Nanobody mutations against the PX domain of sorting nexin-4

The most distinctive residue at this site is a phenylalanine on a helix of the target, the PX domain of Komagataella pastoris sorting nexin-4. All structures and binding outcomes here are computed, with no experiment behind them.

Target sequence: VYIRSKVSQPLKESDGQNFYISYLIETETNEPGLAKTKLKVRRRFSDSNFLYNCLANDFPTSIIPPLPNKQRLEYIKGDRFGEYFTTKRSIALNNFLNRISKHPLLKQAKIYHIFLEDSVNW

Starting nanobody: QVQLQESGGGLVQAGGSLRLSCAASERTSSIYLTGWFRQGPGKEREFAAAIYEIGGPTYYADSVKGRFTISRDNDKNTVYLQMNSLKPDDTAVYYCAASLRISPSRATRPSHYDYWGQGTQVTVSS

Here is the predicted structure of the unmutated complex.
């Protein structure tokens, strides 16, 4: 049983008021809790922060794989859409998701499966 | 469609407690977030508390933090708001609301909730 995710293709998008970066997340899996063996969604980095918080709340005795916290010293006003920033976040998100997939308890979390699968209600 | 019914409101003296209940007509996989909002006399509807259906953090308005506790009983499809140390300023109609969307940064916004109950009156006398 496996879950393998690849994060790529940062894309600048708008929610009508603000611009943000979304990332393509493609997942290949044979995990029985997921509806398909190949999954495709777009997520913002803040969606992964939410996933982290859900896992931390639901699994308080587990060590949750880290994500970079908020702004690091390298934040530069106006450059949060640049290739350096988006590449760094793509890598961090990729590592985060694939570390969850190897954790015996976290890989079964419902919110993690919804994160990978649901494009309609996220 | 989801129907929400609040109960547990009433009249209580300052310092007292009440527990509000919000029962959903049925549990569905499409509800991700349940919240409580309140509207005092002559005021705008304001956020009080919210809880996610499956795991995740709970949220509280600063005005109620430490006094109110939101909880969920999955077997009964019911969300509770335990209100302790009530003050006259807590007097309001309390509304239960449910969201069909995961809205991580928007749990406190009424516009992000898709279904609303009819409200239950809470009156705190001095």
């Amino acid at each position: 049983v496996y879950i393998r995710s690849k994060v790529s293709q940062p894309l600048k998008e708008s929610d009508g008021q603000n611009f943000y970066i979304s990332y393509l997340i493609e997942t290949e899996t044979n995990e029985p809790g997921l509806a398909k063996t190949k999954l495709k969604v777009r997520r913002r980095f803040s969606d992964s922060n939410f996933l982290y918080n859900c896992l931390a709340n639901d699994f308080p005795t587990s060590i949750i794989p880290p994500l970079p916290n908020k702004q690091r010293l390298e934040y530069i006003k106006g450059d949060r859409f640049g290739e350096y920033f988006t590449t760094k976040r793509s890598i961090a998100l990729n590592n985060f998701l694939n570390r969850i997939s190897k954790h015996p308890l976290l890989k079964q979390a419902k919110i993690y499966h919804i994160f990978l699968e649901d494009s309609v209600n996220w | 469609q989801v129907q929400l019914q609040e109960s547990g409101g009433g009249l209580v003296q300052a310092g007292g407690s009440l527990r509000l209940s919000c029962a959903a007509s049925e549990r569905t996989s499409s509800i991700y977030l349940t919240g409580w909002f309140r509207q005092g006399p002559g005021k705008e509807r304001e956020f009080a508390a919210a809880i996610y259906e499956i795991g995740g953090p709970t949220y509280y308005a600063d005005s109620v933090k430490g006094r109110f506790t939101i909880s969920r009983d999955n077997d009964k499809n019911t969300v509770y708001l335990q209100m302790n140390s009530l003050k006259p300023d807590d007097t309001a109609v309390y509304y239960c609301a449910a969201s069909l969307r995961i809205s991580p940064s928007r749990a406190t916004r009424p516009s992000h909730y898709d279904y609303w109950g009819q409200g239950t009156q809470v009156t705190v006398s001095s």

Numbering is sequential along each chain, not an antibody scheme. Initially, binder Y52 and P57 (CDR2) and I102 and P104 (CDR3) surround that phenylalanine, target F50. Mutations are always in the binder, made on the best design so far, called the baseline.

1. I54L/G55M/Y59L changes three CDR2 residues that only graze target F50, D58 and K110. Introducing it is predicted to leave binding about the same, so the baseline stays. M55 reaches target C54 and I111, and binder S103 meets target W122, while L59 makes no stable contact. The extra packing brings no evident benefit.

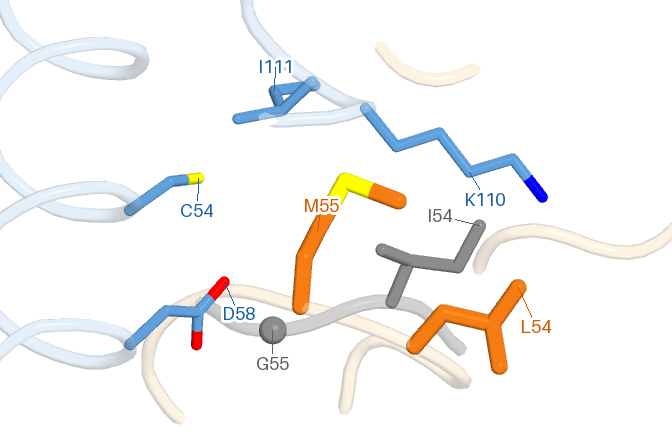
G55M and I54L near target C54, D58, K110 and I111, with old side chains gray, new ones orange and target residues blue. Only one of the repeated predictions is pictured each time, with dashes for its possible hydrogen bonds; the text goes by what most predictions agree on, which may be fewer bonds.

2. Y52L/I54Q/P104L replaces two residues lying against target F50, plus the peripheral I54. Swapped into the baseline, it impairs predicted binding and is dropped. No reliable pose emerges, so losing two rings beside F50 is only a plausible cause.

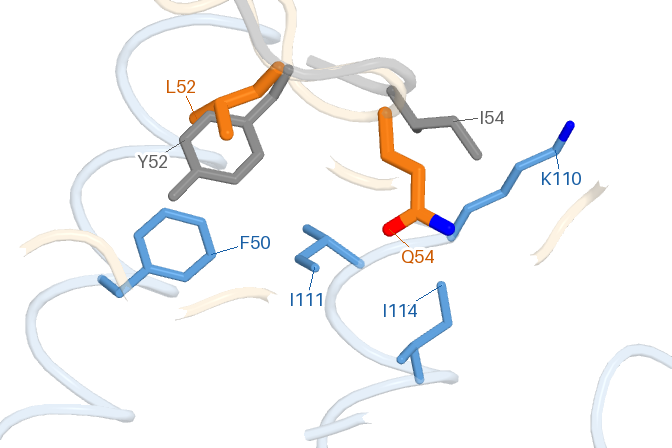
I54Q and Y52L laid onto the earlier pose, with target F50, K110, I111 and I114.

3. Y32I/R101Q alters CDR1's Y32, which rests on target N121, and CDR3's R101, which skims it. With both installed, the nanobody is expected to be an inferior binder, and neither is kept. Its placement is uncertain, and the effects cannot be separated.

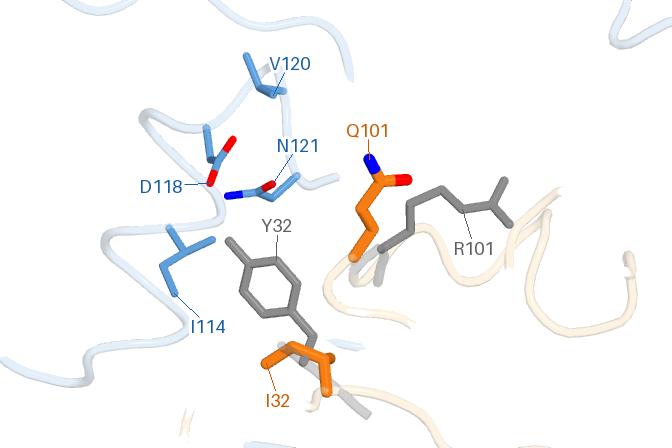
Y32I and R101Q with target I114, D118, V120 and N121.

4. Y32F/G56S/R101E revisits those neighbors of target N121 and adds CDR2's G56, whose backbone hydrogen-bonds to target N57 and D58. Introducing it leaves modelled binding roughly intact, and the baseline stands. F32 still meets N121, and binder G55 takes over the bond to N57. Neither the tyrosine hydroxyl nor the arginine charge seems essential.

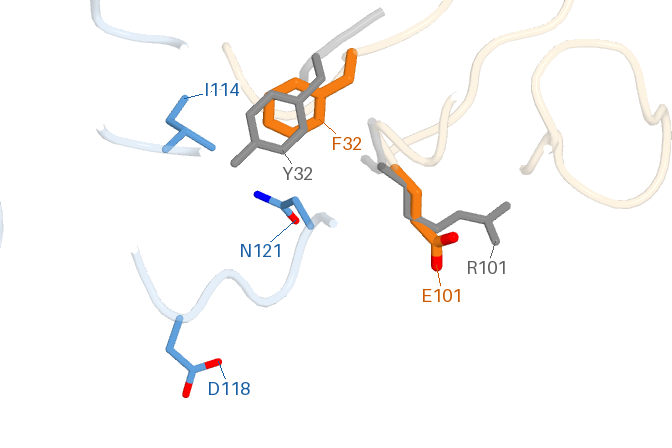
Y32F and R101E with target I114, D118 and N121.

5. Y32V/Y52H replaces the tyrosines touching target N121 and F50, respectively. In the baseline, this change weakens predicted binding and is discarded. There is no dependable pose, though a short, branched residue at 32 may reach the target poorly, as perhaps in mutant 3.

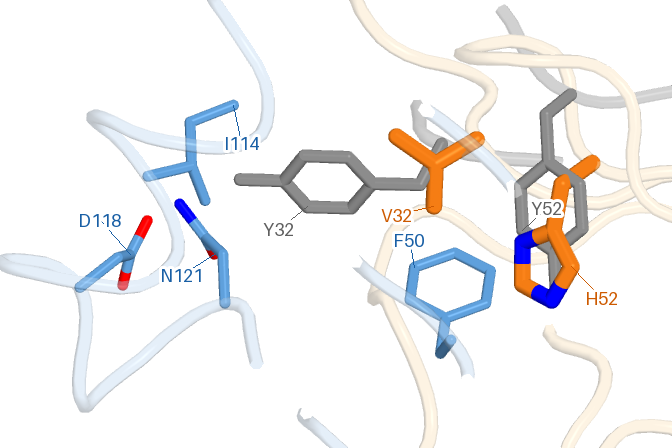
Y32V and Y52H with target F50, I114, D118 and N121.

6. P57I/P110L removes a CDR2 proline touching target F50 and a CDR3 proline with no lasting contact. With these installed, the nanobody is predicted to be a far superior binder and becomes the baseline. I57 spans target F50, N53 and C54, binder G55 replaces G56 in bonding to target N57, and binder S103 bonds to the backbone of target W122. L110 remains unengaged, so isoleucine's broader coverage of the helix is the likelier cause, although it is not tested alone.

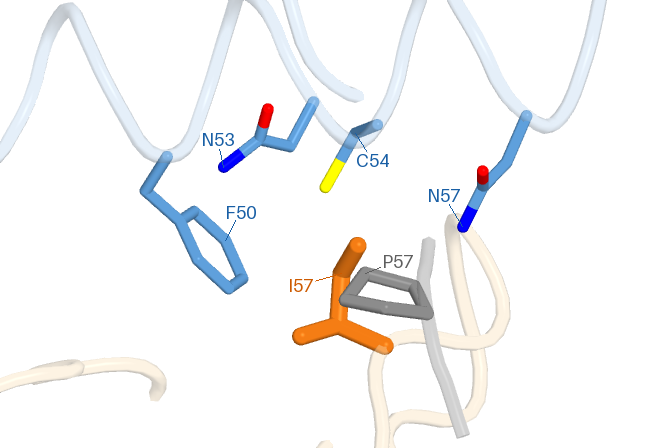
P57I with target F50, N53, C54 and N57.

7. Y32R/L100V changes Y32, now against target I114 and N121, and CDR3's L100, which brushes N121. Introducing the pair raises predicted binding, and both carry forward. V100 stays marginal, while R32 lies near target K110, another positive charge. These contacts do not explain the gain.

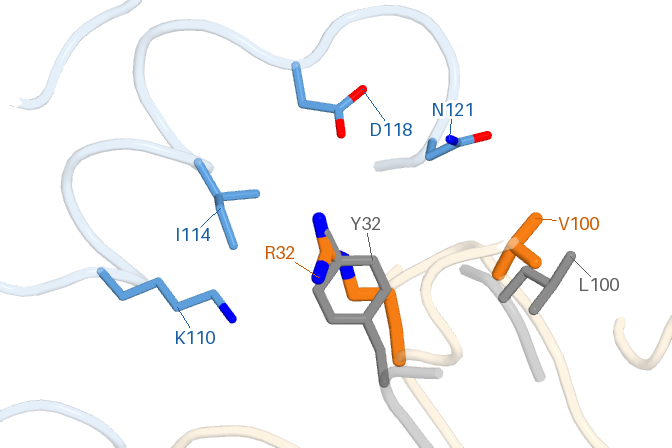
Y32R and L100V with target K110, I114, D118 and N121.

8. Y52N/I102P replaces two partners of target F50; I102 also touches target W122 and pairs backbones with target N121. Swapped in, it severely impairs computed binding and is rejected. The pose is unresolved, but proline lacks an amide hydrogen and could disrupt that pairing, while asparagine offers F50 little nonpolar surface.

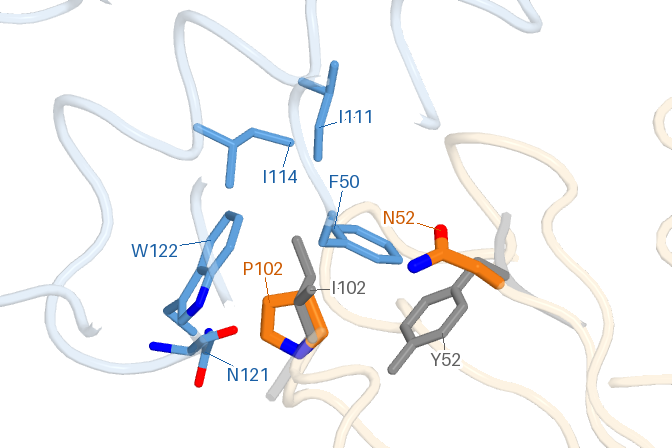
I102P and Y52N laid onto the earlier pose, with target F50, I111, I114, N121 and W122.

9. I54V/I102L alters I54, now against target K110 and I111, and I102, against target F50 and W122. With these installed, the nanobody is expected to bind worse, so the baseline holds. V54 adds target I114, and binder R32 gains contacts including a salt bridge to target D118. However, L102 loses F50, binder S103 loses its W122 bond, and binder R109 loses a salt bridge to target D15. Isoleucine's shape may fit better at 102.

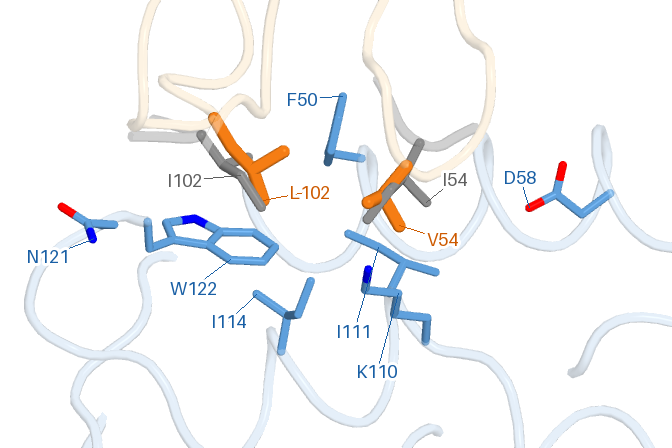
I102L and I54V with target F50, D58, K110, I111, I114, N121 and W122.

10. I57V/P104K shortens the residue covering target F50, N53 and C54 and replaces the CDR3 proline on F50. Introducing it sharply lowers predicted binding, and it is dropped. V57 keeps the same partners, K104 adds target S46 and binder R32 pairs with target D118, but binder R109 releases target D15 and Q17. Proline may have been holding CDR3 in shape, though the smaller valine could also matter.

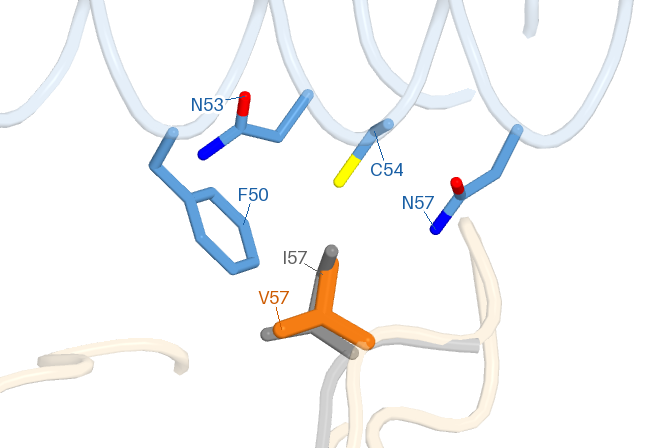
I57V with target F50, N53, C54 and N57.

11. R106Y/S111T/H112M changes three CDR3 residues, of which only R106 even grazes the target, at D15. Swapped into the baseline, it boosts modelled binding, and all three are kept. Y106 lies against D15 and hydrogen-bonds to it and to target R44, while binder S105 gains a bond to target S46. T111 and M112 make no stable contact, so the likely contributor is tyrosine, whose hydroxyl can both donate and accept hydrogen bonds.

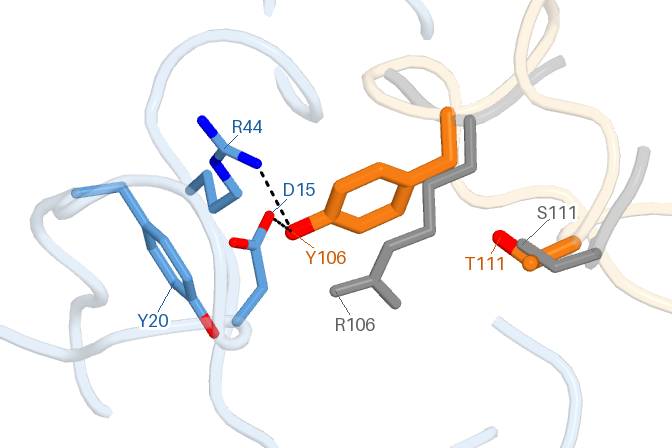
R106Y and S111T with target D15, Y20 and R44.

12. Y52H/V100N/S103W alters residues that respectively touch target F50, skim target N121 and bond to the backbone of target W122. With these installed, the nanobody is predicted to be a roughly equivalent binder, leaving the baseline unchanged. H52 keeps a ring on F50, and W103 bonds to W122 through its own backbone. Binder R32 gains target I114, D118 and N121, perhaps offsetting lost links from binder S105 to target R44 and binder R109 to target D15.

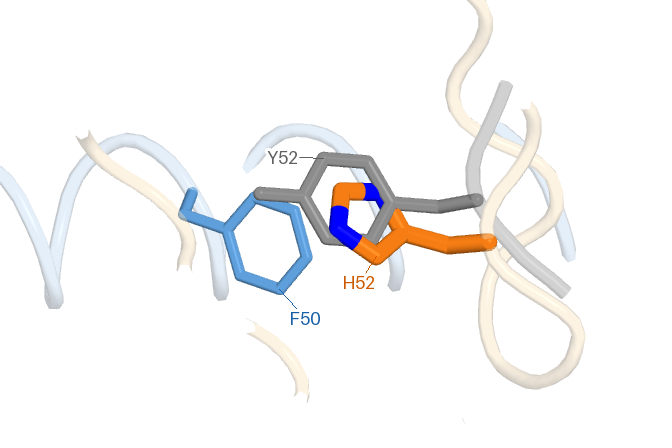
Y52H with target F50.

13. R32Y/Y52F/S105G changes the arginine near target K110, the tyrosine on target F50 and the serine bonded to target R44 and S46. Introducing it greatly reduces predicted binding, and it is set aside. Y32 meets target I114 and F52 retains F50, but G105 loses contact. Missing serine bonds and a looser loop are plausible causes, although reverting position 32 may contribute.

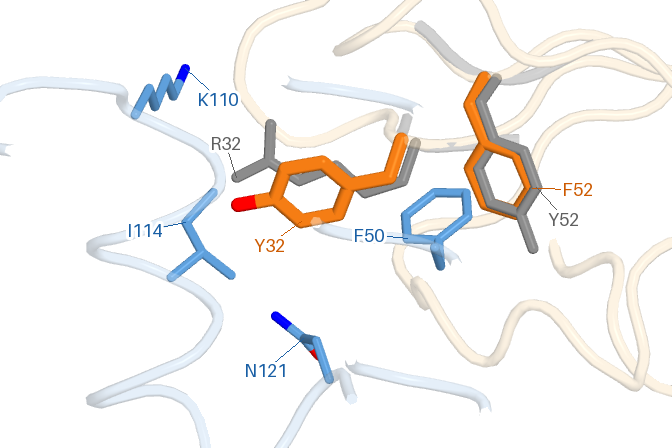
R32Y and Y52F with target F50, K110, I114 and N121.

14. G55Q/R109K replaces the glycine whose backbone bonds to target N57 and D58, and the CDR3 arginine engaging target D15 and Q17. Swapped in, it badly impairs computed binding and is not kept. No trustworthy pose results. This turn may now need glycine's flexibility, although the starting design tolerated methionine, or lysine may not reproduce arginine's bonding.

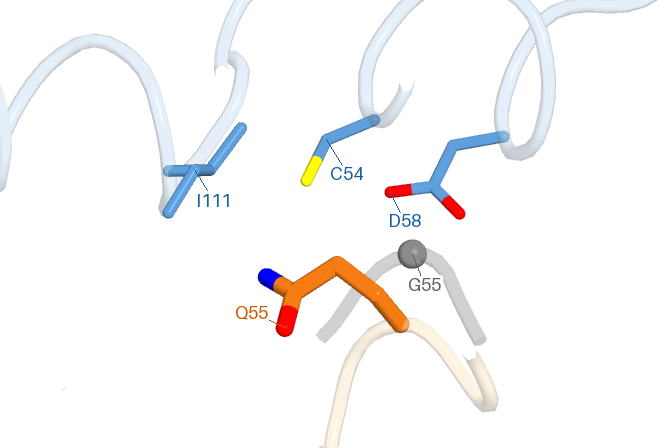
G55Q with target C54, D58 and I111.

15. Y52Q/G55A/S103I changes the ring on target F50, that same glycine, and the serine bonded to target W122. With these installed, the nanobody is expected to be a far inferior binder and is rejected. It docks differently, with Q52 and A55 disengaged and I103 against target F50, I114 and W122. That new packing apparently cannot replace the CDR2 contacts.

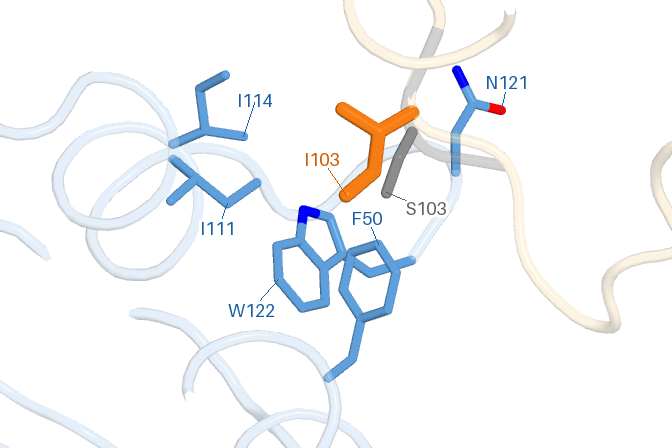
S103I with target F50, I111, I114, N121 and W122, the old binder laid onto the new pose.

16. S105L/R109S replaces the CDR3 serine bonded to target R44 and S46 and the arginine bonded to target D15 and Q17. Introducing it lowers predicted binding substantially, so the baseline remains. L105 only brushes R44 and S46, and S109 loses contact. Binder P104 also leaves target W122, and binder Y106 loses its R44 bond, suggesting that these loop contacts support one another.

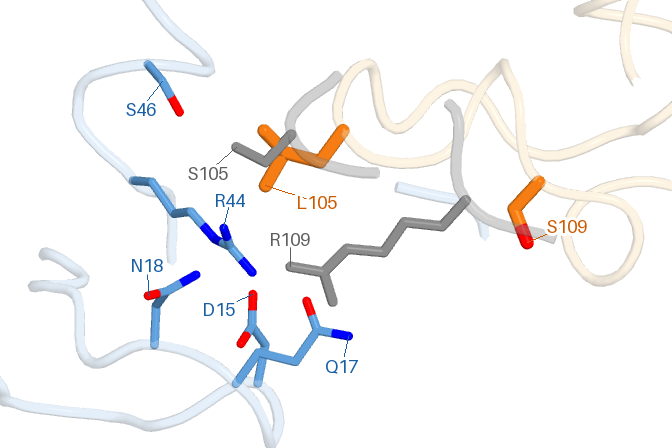
S105L and R109S with target D15, Q17, N18, R44 and S46.

The best design is mutant 11, which carries Y32R/P57I/L100V/R106Y/P110L/S111T/H112M and is predicted to bind far better than the start.

Final sequence: QVQLQESGGGLVQAGGSLRLSCAASERTSSIRLTGWFRQGPGKEREFAAAIYEIGGITYYADSVKGRFTISRDNDKNTVYLQMNSLKPDDTAVYYCAASVRISPSYATRLTMYDYWGQGTQVTVSS

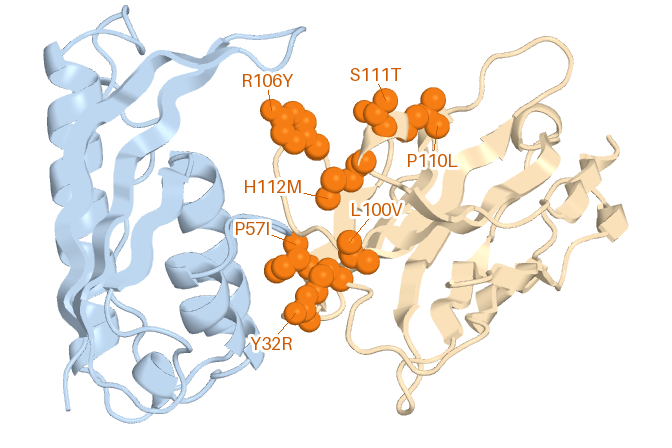
The final complex, with the target pale blue, the binder pale orange and side chains that differ from the start as orange spheres.

The predictions favor a largely nonpolar collar around target F50, formed by an aromatic ring at binder position 52, isoleucines at 57 and 102, and proline at 104. Beside it, binder I54 covers target K110 and I111. Backbone hydrogen bonds secure the edges, from binder G55 to target N57 and D58 and from binder I102 to target N121.

At the polar patch of target D15, Q17, R44 and S46, they favor hydrogen-bonding side chains on the binder: a small serine at 105, tyrosine at 106 and a long, charged arginine at 109. Arginine at binder position 32 accompanies a predicted gain without a clear structural reason.

Since every mutant combines mutations, the cautions are inferences. In the binder, the predictions argue against nonaromatic residues at 52, isoleucine or valine at 32, replacing I102 or P104, and stripping the polar groups from 105 and 109. Changing G55 also looks risky once its backbone engages the target.